User: A tyrosine on a helix, with a methionine one turn away, marks the site on my target, a toxin subunit from a Bacteroidota toxin-antitoxin system.

The target sequence is: MNKQTIISSIKAEKPYLEKHFGVKEIALFGSYSRDEQTENSDIDIFVSINKPSYRLLMGLYAYLEKKLNAKIDILRKGPHISERFLKQIHKDLIYV

The starting nanobody is: EVQLVESGGGLVQPGGSLTLSCAASGSISSIIFNAWYRQAPGKKRELVAGITKDGDTLYMDSVKGRFTISRDNAKNSVYLQMNSLRAEDTAVYYCAALAFDMLPFGFLRRYWGQGTLVTVSS

This is the structural model for those sequences.
Amino acid sequence: MNKQTIISSIKAEKPYLEKHFGVKEIALFGSYSRDEQTENSDIDIFVSINKPSYRLLMGLYAYLEKKLNAKIDILRKGPHISERFLKQIHKDLIYV
Amino acid sequence: EVQLVESGGGLVQPGGSLTLSCAASGSISSIIFNAWYRQAPGKKRELVAGITKDGDTLYMDSVKGRFTISRDNAKNSVYLQMNSLRAEDTAVYYCAALAFDMLPFGFLRRYWGQGTLVTVSS
């Protein structure tokens, strides 16, 4: 699995993600975005979500895990994320 | 990080009962969802039952009314009570947790136990 396949898969699902999970923004980052992934690499996904809940977050995670058929990590945009950390990942972010 | 250890699997006759247990350790306060999955030989791993941090439960259709998920927060443990067992329930059962990791950055990640075998056979 590579960067282009992941981006294409997420793009195809974006209307569903917006409607059912309240996703406003979604981006790939980390090793897959830099083409530095290994067999053990997780797919790092950055999201912004309107009105999250535990059930909504669980549902989103399960949906993307199934569609990408891979181990994923989801970083949710919010006040818990420092401006410094956002600047560190900014060059890696590929918005879909 | 979250570590999960399952127990309670074994051999049981059709119509019998088993209770699976999953002990959680590590960053357990960050868990938002606990679940049991199962995988039969040659089949995909499938969600059996789950419980959110705030107590909302869900079950796959084939186990509704037969299986009950519960959580004991004092013991940091999640249970699957399995009643009226059938041959089709034969599988390796995995405890899973979905948790925020690496605060304050809050990566949402899934953690797995090593599995416990349930065999339903005459």
């Amino acid at each position: 699995m590579n960067k282009q396949t992941i981006i294409s898969s997420i793009k195809a699902e974006k209307p569903y993600l917006e409607k059912h999970f309240g996703v406003k923004e979604i981006a790939l980052f980390g090793s897959y975005s830099r083409d530095e992934q290994t067999e053990n690499s997780d797919i790092d996904i950055f999201v912004s979500i309107n009105k999250p809940s535990y059930r909504l977050l669980m549902g989103l995670y399960a949906y993307l895990e199934k569609k990408l058929n891979a181990k994923i990590d989801i970083l949710r945009k919010g006040p818990h994320i420092s401006e410094r950390f956002l600047k560190q990942i900014h060059k890696d972010l590929i918005y879909v | 990080e979250v570590q999960l250890v399952e127990s309670g699997g074994g051999l049981v006759q059709p119509g019998g009962s088993l209770t699976l247990s999953c002990a959680a350790s590590g960053s357990i306060s960050s868990i938002i969802f606990n679940a049991w999955y199962r995988q039969a030989p040659g089949k995909k791993r499938e969600l059996v039952a789950g419980i959110t941090k705030d107590g909302d439960t869900l079950y796959m259709d084939s186990v509704k009314g037969r299986f009950t998920i519960s959580r004991d927060n004092a013991k940091n443990s999640v249970y699957l009570q399995m009643n009226s067992l059938r041959a089709e329930d034969t599988a390796v059962y995995y405890c899973a947790a979905l948790a925020f990791d690496m605060l304050p950055f809050g990566f949402l990640r899934r953690y797995w136990g090593q599995g416990t075998l349930v065999t339903v056979s005459s």

How do they meet?

Expert: The structures and the effects of every mutation are computed predictions rather than measurements. Numbering runs sequentially along each chain, not by an antibody scheme.

The binder's CDR1 and CDR2 loops meet the target helix at Tyr54, Arg55, Leu57 and Met58. In CDR3, Leu98, Leu108 and Arg110 lie against that tyrosine, target Tyr61, while Phe105 and Phe107 reach target Phe85. Binder Asp56, Arg109 and Arg110 form salt bridges with target Arg55, Asp73 and Glu65, respectively.

User: Suppose someone swaps in Leu58Ile. Is that an upgrade for binding?

Expert: No, the prediction is more of a wash. Either side chain at this CDR2 position only grazes target Arg55 and Met58. The starting design remains the current lead.

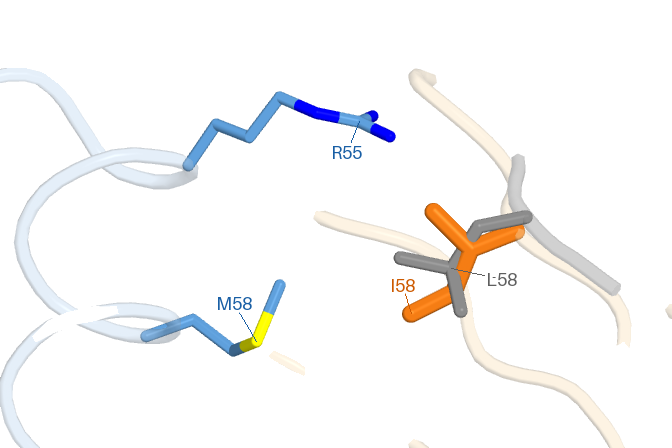
Leu58Ile is shown near target Arg55 and Met58, with the old side chain gray, the new one orange and target residues blue. Throughout, dashed lines are the polar contacts of just the one model drawn; a bond that most other predictions lack is treated as absent in the text.

User: If we introduce Phe107Trp, should we expect the binder to improve?

Expert: No, expect a decline. Binder Phe107 rests on a hydrophobic patch of target Phe29, Leu75 and Phe85. Tryptophan keeps those contacts and also meets target Asp44 and Asp73, while binder Gly106 gains a backbone hydrogen bond with target Arg76. Despite the added contact, the larger ring may fit poorly against the patch's acidic edge.

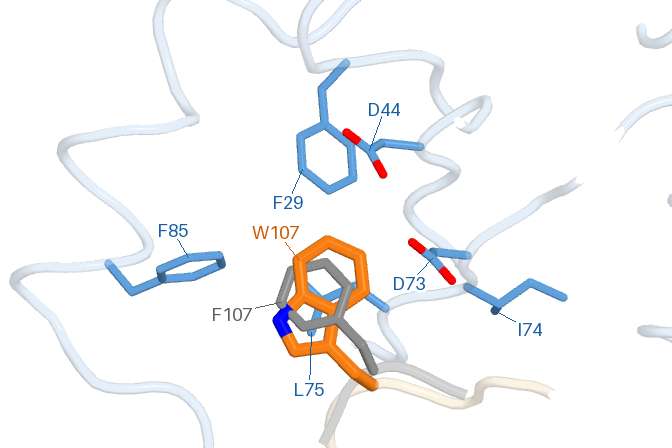
Phe107Trp is shown with target Phe29, Asp44, Asp73, Leu75 and Phe85.

User: What do you expect Leu108Trp to do to the strength of binding, if anything?

Expert: It is predicted to weaken it greatly. Binder Leu108 nestles against target Leu57 and Tyr61, and its backbone hydrogen-bonds to that of target Ile74. The variant has no reliable placement, possibly because so bulky a ring cannot fit while the backbones stay paired.

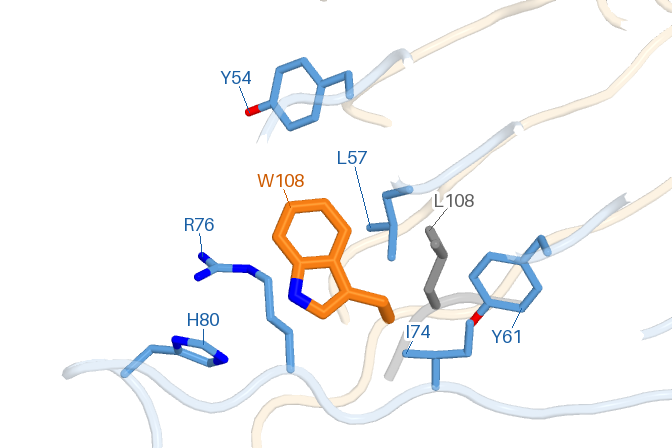
Leu108Trp is shown with target Leu57, Tyr61 and Ile74.

User: Say I introduce Phe100Trp. What happens to binding?

Expert: Predicted binding decreases. Both rings at this CDR3 position lean on target Leu57, so the contacts do not explain the loss.

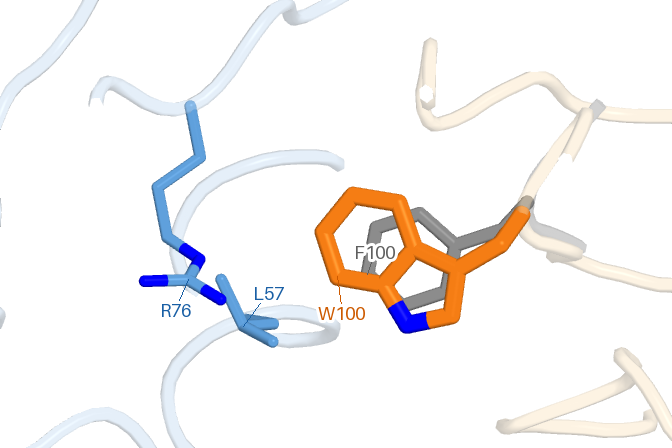
Phe100Trp is shown with target Leu57 and Arg76.

User: I need a binder at least as good as the current lead. Does Pro104Ile + Phe105Pro + Phe107Leu + Arg110Gln clear that bar?

Expert: Yes, it roughly matches it in the predictions, without replacing it. In CDR3, Ile104 takes over the contact with target Phe85, and Pro105 meets target His80. Binder Leu107 keeps target Leu75 but trades Phe29 and Phe85 for Asp73. Binder Gln110 stays against target Tyr61, without the hydrogen bond to it or the Glu65 salt bridge.

Elsewhere, the binder gains hydrogen bonds to target Arg55 and Arg76 and contact with Met58, while its Asp56 loses its salt bridge and its Leu108 leaves target Tyr61. Gains and losses may cancel.

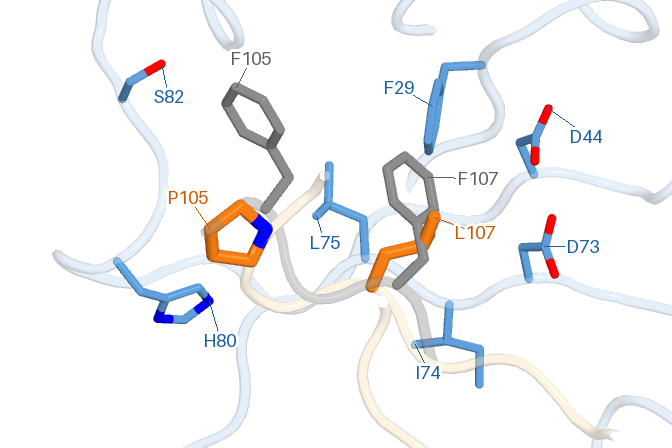
Phe107Leu and Phe105Pro are shown with target Phe29, Asp73, Leu75 and His80.

User: Quick sanity check on Ile32Glu + Asp54Arg + Pro104Ser + Phe105Tyr: gain, loss, or wash?

Expert: A predicted loss. In CDR1, Glu32 keeps target Tyr54 but loses Leu57. In CDR2, Arg54 gives up target Tyr54. Binder Ser104 has no lasting contact, and Tyr105 still meets target Phe85. The whole binder shifts, bringing framework residues onto the helix and breaking its Asp56 salt bridge. A charge beside hydrophobic target Leu57 may be unfavorable, but no mutation is isolated.

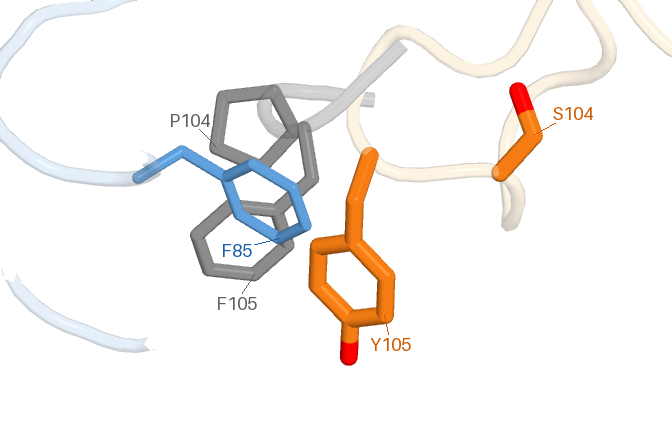
Phe105Tyr and Pro104Ser are shown with target Phe85, with the old binder laid onto the new pose.

User: Suppose someone swaps in Thr57Leu + Leu58Ile. Is that an upgrade?

Expert: Yes, a predicted upgrade, and it becomes the current lead. In CDR2, Ile58 now settles against target Arg55 and Met58, which leucine only brushed. Binder Leu57, like the threonine before it, hardly reaches target Arg55. Since Leu58Ile alone makes no clear difference, the neighboring mutation may help position the isoleucine against the helix.

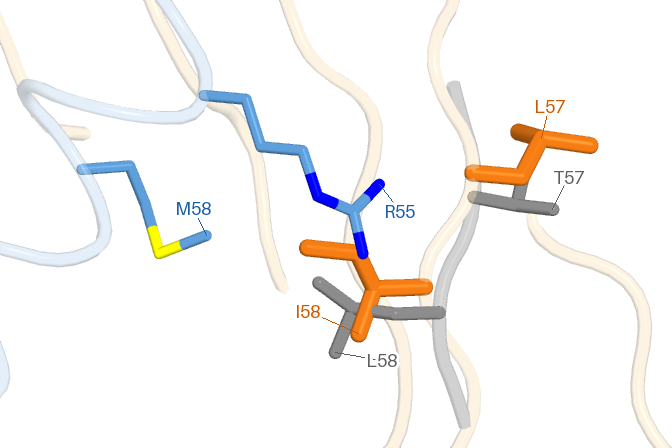
Thr57Leu and Leu58Ile are shown with target Arg55 and Met58.

User: If we introduce Phe105Tyr + Gly106Glu + Phe107Arg + Leu108Met, should we expect improvement?

Expert: No, expect a steep decline. Binder Arg107 forms a salt bridge with target Asp73 but abandons Phe29, Leu75 and Phe85. Binder Tyr105 adds target Leu75, Glu106 meets target His80, Met108 preserves leucine's contacts, and Arg109 gains a salt bridge with target Asp42. Taking the ring off the hydrophobic patch plausibly outweighs the new charge pairs, though the blame may be shared.

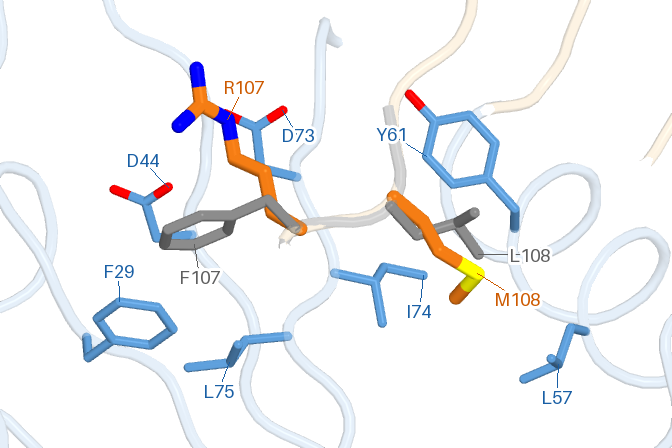
Leu108Met and Phe107Arg are shown with target Phe29, Leu57, Tyr61, Asp73 and Leu75.

User: What do you expect binder Leu57Glu to do to binding, if anything?

Expert: Probably nothing, going by the prediction. Glutamate only skims target Arg55, as leucine does, and forms no salt bridge despite the opposite charge. The current lead keeps leucine, though its hydrophobicity seems unnecessary.

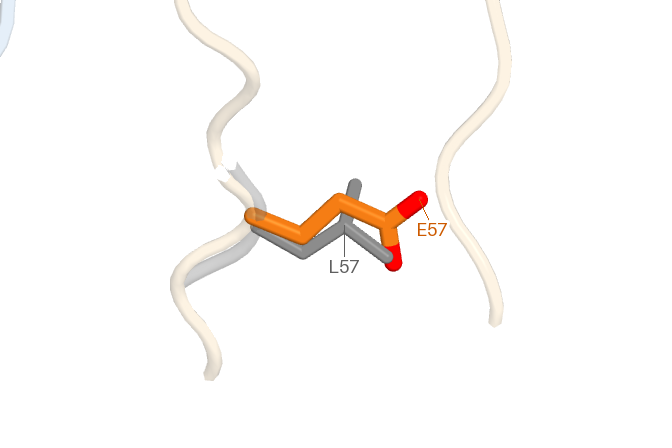
Leu57Glu is shown with no target residue close enough to draw.

User: Say I introduce Pro104Thr + Phe105Leu + Arg109Thr + Arg110Phe. What happens?

Expert: Predicted binding decreases sharply. In the current lead, Pro104 is peripheral, Phe105 touches target Phe85, and the arginines pair with target Asp73 and Glu65. Removing both positive charges from this acidic neighborhood may hurt, but there is no trustworthy model of the new contacts.

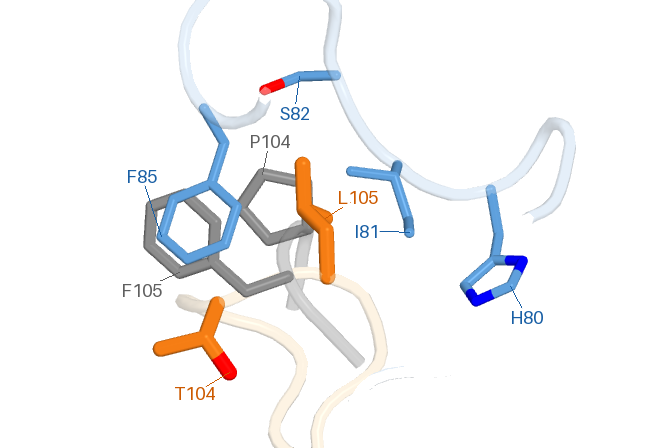
Phe105Leu and Pro104Thr are shown with target His80, Ile81, Ser82 and Phe85.

User: Is Ile32Phe + Phe107Tyr at least as good as the current lead?

Expert: No, it is predicted to fall far short. Binder Phe32 keeps target Tyr54 and Leu57 and adds Met58. Binder Tyr107 keeps target Phe29 and Leu75 but loses Asp73 and Phe85. The hydroxyl may suit that patch poorly, or the new CDR1 ring may crowd the helix.

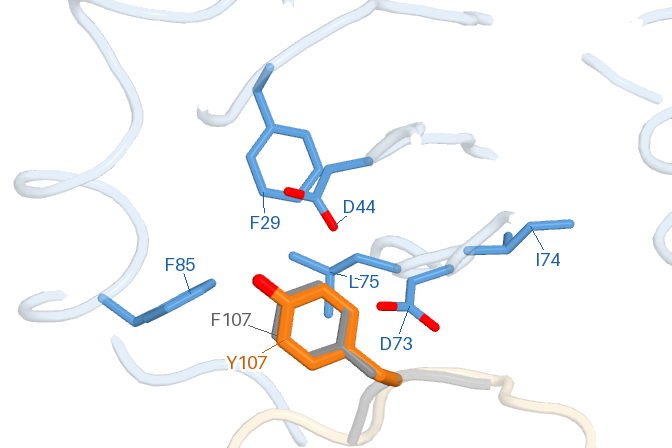
Phe107Tyr is shown with target Phe29, Asp73, Leu75 and Phe85.

User: Quick check on Ile58Lys + Asp101Ser + Phe105Pro + Arg110Ala: gain, loss, or wash?

Expert: A large predicted loss. The variant replaces side chains that meet target Arg55, Met58, Phe85, Tyr61 and Glu65, along with binder Asp101, which has no stable contact. Lysine near target Arg55 could be repelled, but the binder cannot be placed with confidence, so the cause stays open.

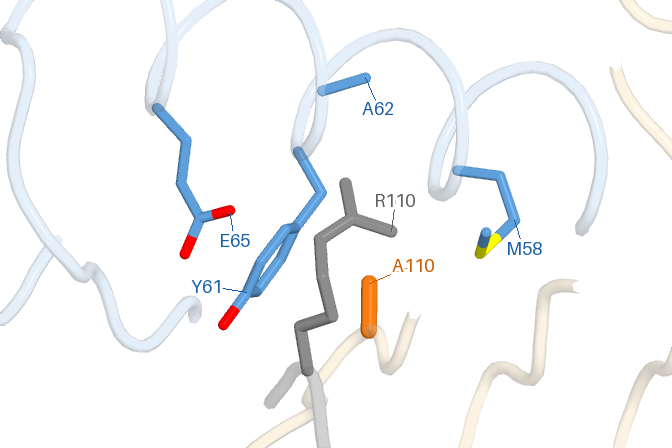
Arg110Ala is shown with target Met58, Tyr61, Ala62 and Glu65.

User: Suppose someone swaps in Arg110Ile alone. Is that an upgrade?

Expert: No, a major predicted downgrade. Binder Arg110 lies along target Tyr61, hydrogen-bonds to it through the backbone and pairs with target Glu65. With isoleucine, no dependable arrangement emerges. The earlier glutamine variant holds level without that salt bridge, so the trouble may be isoleucine's branching close to the backbone.

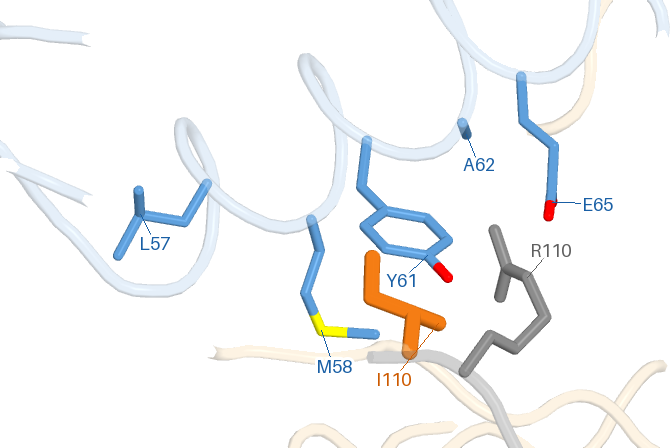
Arg110Ile is shown with target Met58, Tyr61, Ala62 and Glu65.

User: If we introduce Phe33Ala, should we expect the binder to improve?

Expert: Yes, improvement is expected, and this becomes the current lead. Alanine at this CDR1 position still touches target Met58, and binder Thr52 gains contact with target Tyr54. Removing the ring may let the neighboring loop sit more snugly on the helix.

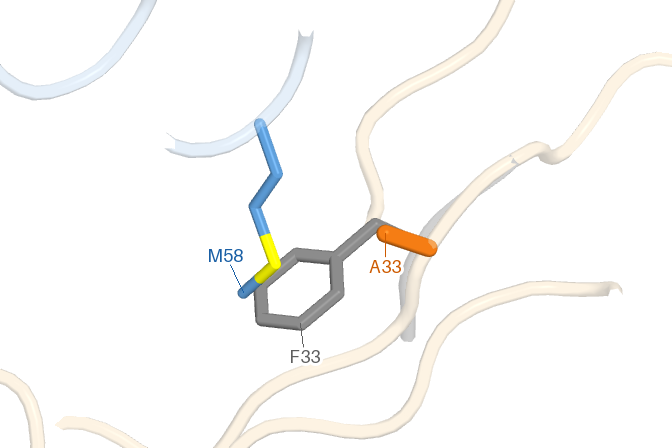
Phe33Ala is shown with target Met58.

User: What do you expect Leu98Tyr + Met102Ala + Arg109Lys + Arg110Ala to do to binding?

Expert: It is predicted to strengthen it, making this the current lead. Binder Tyr98 offers a broader, aromatic surface to the same target Met58 and Tyr61, and Lys109 preserves the salt bridge with target Asp73. Binder position 102 has no persistent contact either way. Binder Ala110 loses target Glu65 but keeps the packing and backbone hydrogen bond with Tyr61, while framework Leu47 gains target Met58. No single mutation can take the credit, but the Glu65 salt bridge appears dispensable here.

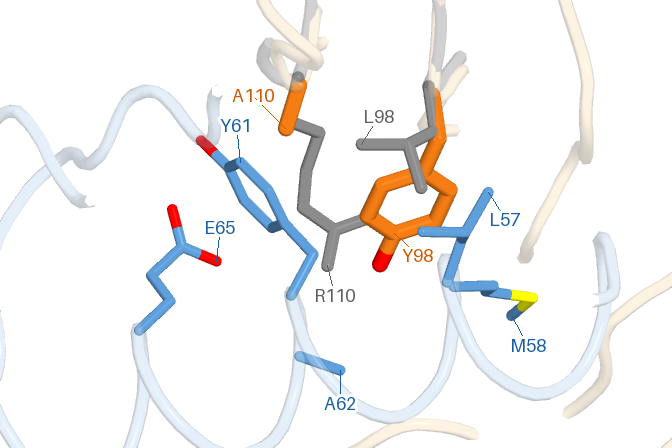
Leu98Tyr and Arg110Ala are shown with target Met58, Tyr61 and Glu65.

User: Say I introduce Thr52Ile + Phe105His + Gly106Val + Ala110Gly. What happens to binding?

Expert: Predicted binding stays about the same, and the current lead stands. In CDR2, Ile52 keeps target Tyr54 and Arg55. In CDR3, His105 keeps target Phe85, Val106 reaches target His80, and Gly110 retains only the backbone hydrogen bond to target Tyr61. Binder Asp56 gains a salt bridge with target Arg55, perhaps offset as Ile32 leaves target Leu57 and Asp54 leaves target Tyr54.

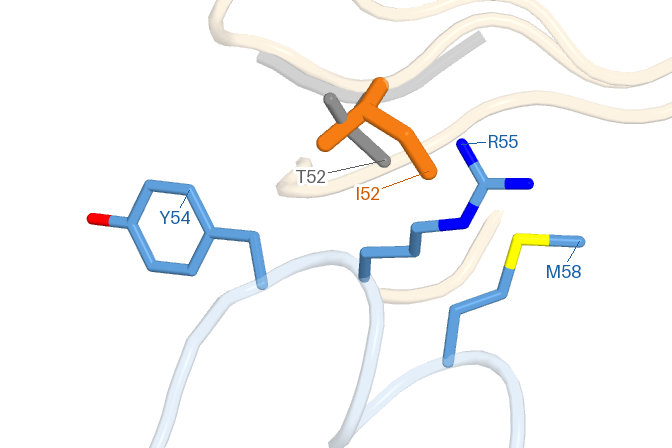
Thr52Ile is shown with target Tyr54, Arg55 and Met58.

User: Which design comes out best overall?

Expert: The one carrying Phe33Ala + Thr57Leu + Leu58Ile + Leu98Tyr + Met102Ala + Arg109Lys + Arg110Ala. It is predicted to be far better than the start, with a confidently modelled interface.

Its sequence is: EVQLVESGGGLVQPGGSLTLSCAASGSISSIIANAWYRQAPGKKRELVAGITKDGDLIYMDSVKGRFTISRDNAKNSVYLQMNSLRAEDTAVYYCAAYAFDALPFGFLKAYWGQGTLVTVSS

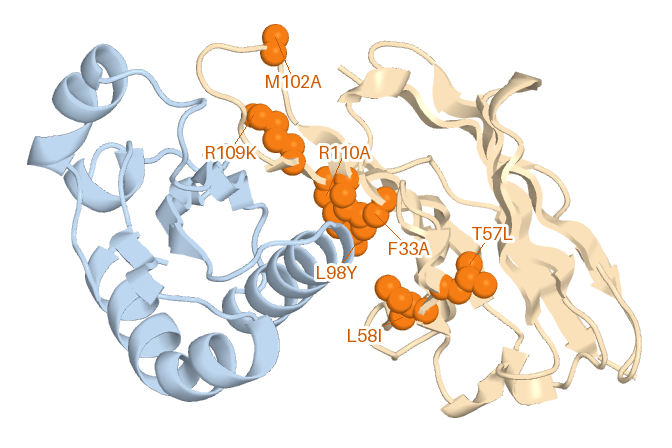
The final complex is shown with the target pale blue, the binder pale orange and side chains that differ from the start as orange spheres.

User: What does this target want from a binder?

Expert: The predictions favor a closely fitted hydrophobic CDR3. Binder Phe107 covers target Phe29, Leu75 and Phe85, while Leu108 sits against target Leu57 and Tyr61 and pairs with the Ile74 backbone. Beside them, the favored design has a positive side chain at 109 for target Asp73, with Tyr98 and a small Ala110 against target Tyr61.

Around target Tyr54, Arg55 and Met58, the predictions favor keeping binder Ile32, shrinking position 33, and combining Ile58 with leucine or glutamate at 57. Binder position 105 appears more permissive.

They disfavor tryptophan at binder positions 100, 107 and 108, isoleucine at 110, and the combinations that put arginine or tyrosine at 107 or remove both positive charges at 109 and 110. Fit appears to count for more here than added bulk or extra salt bridges.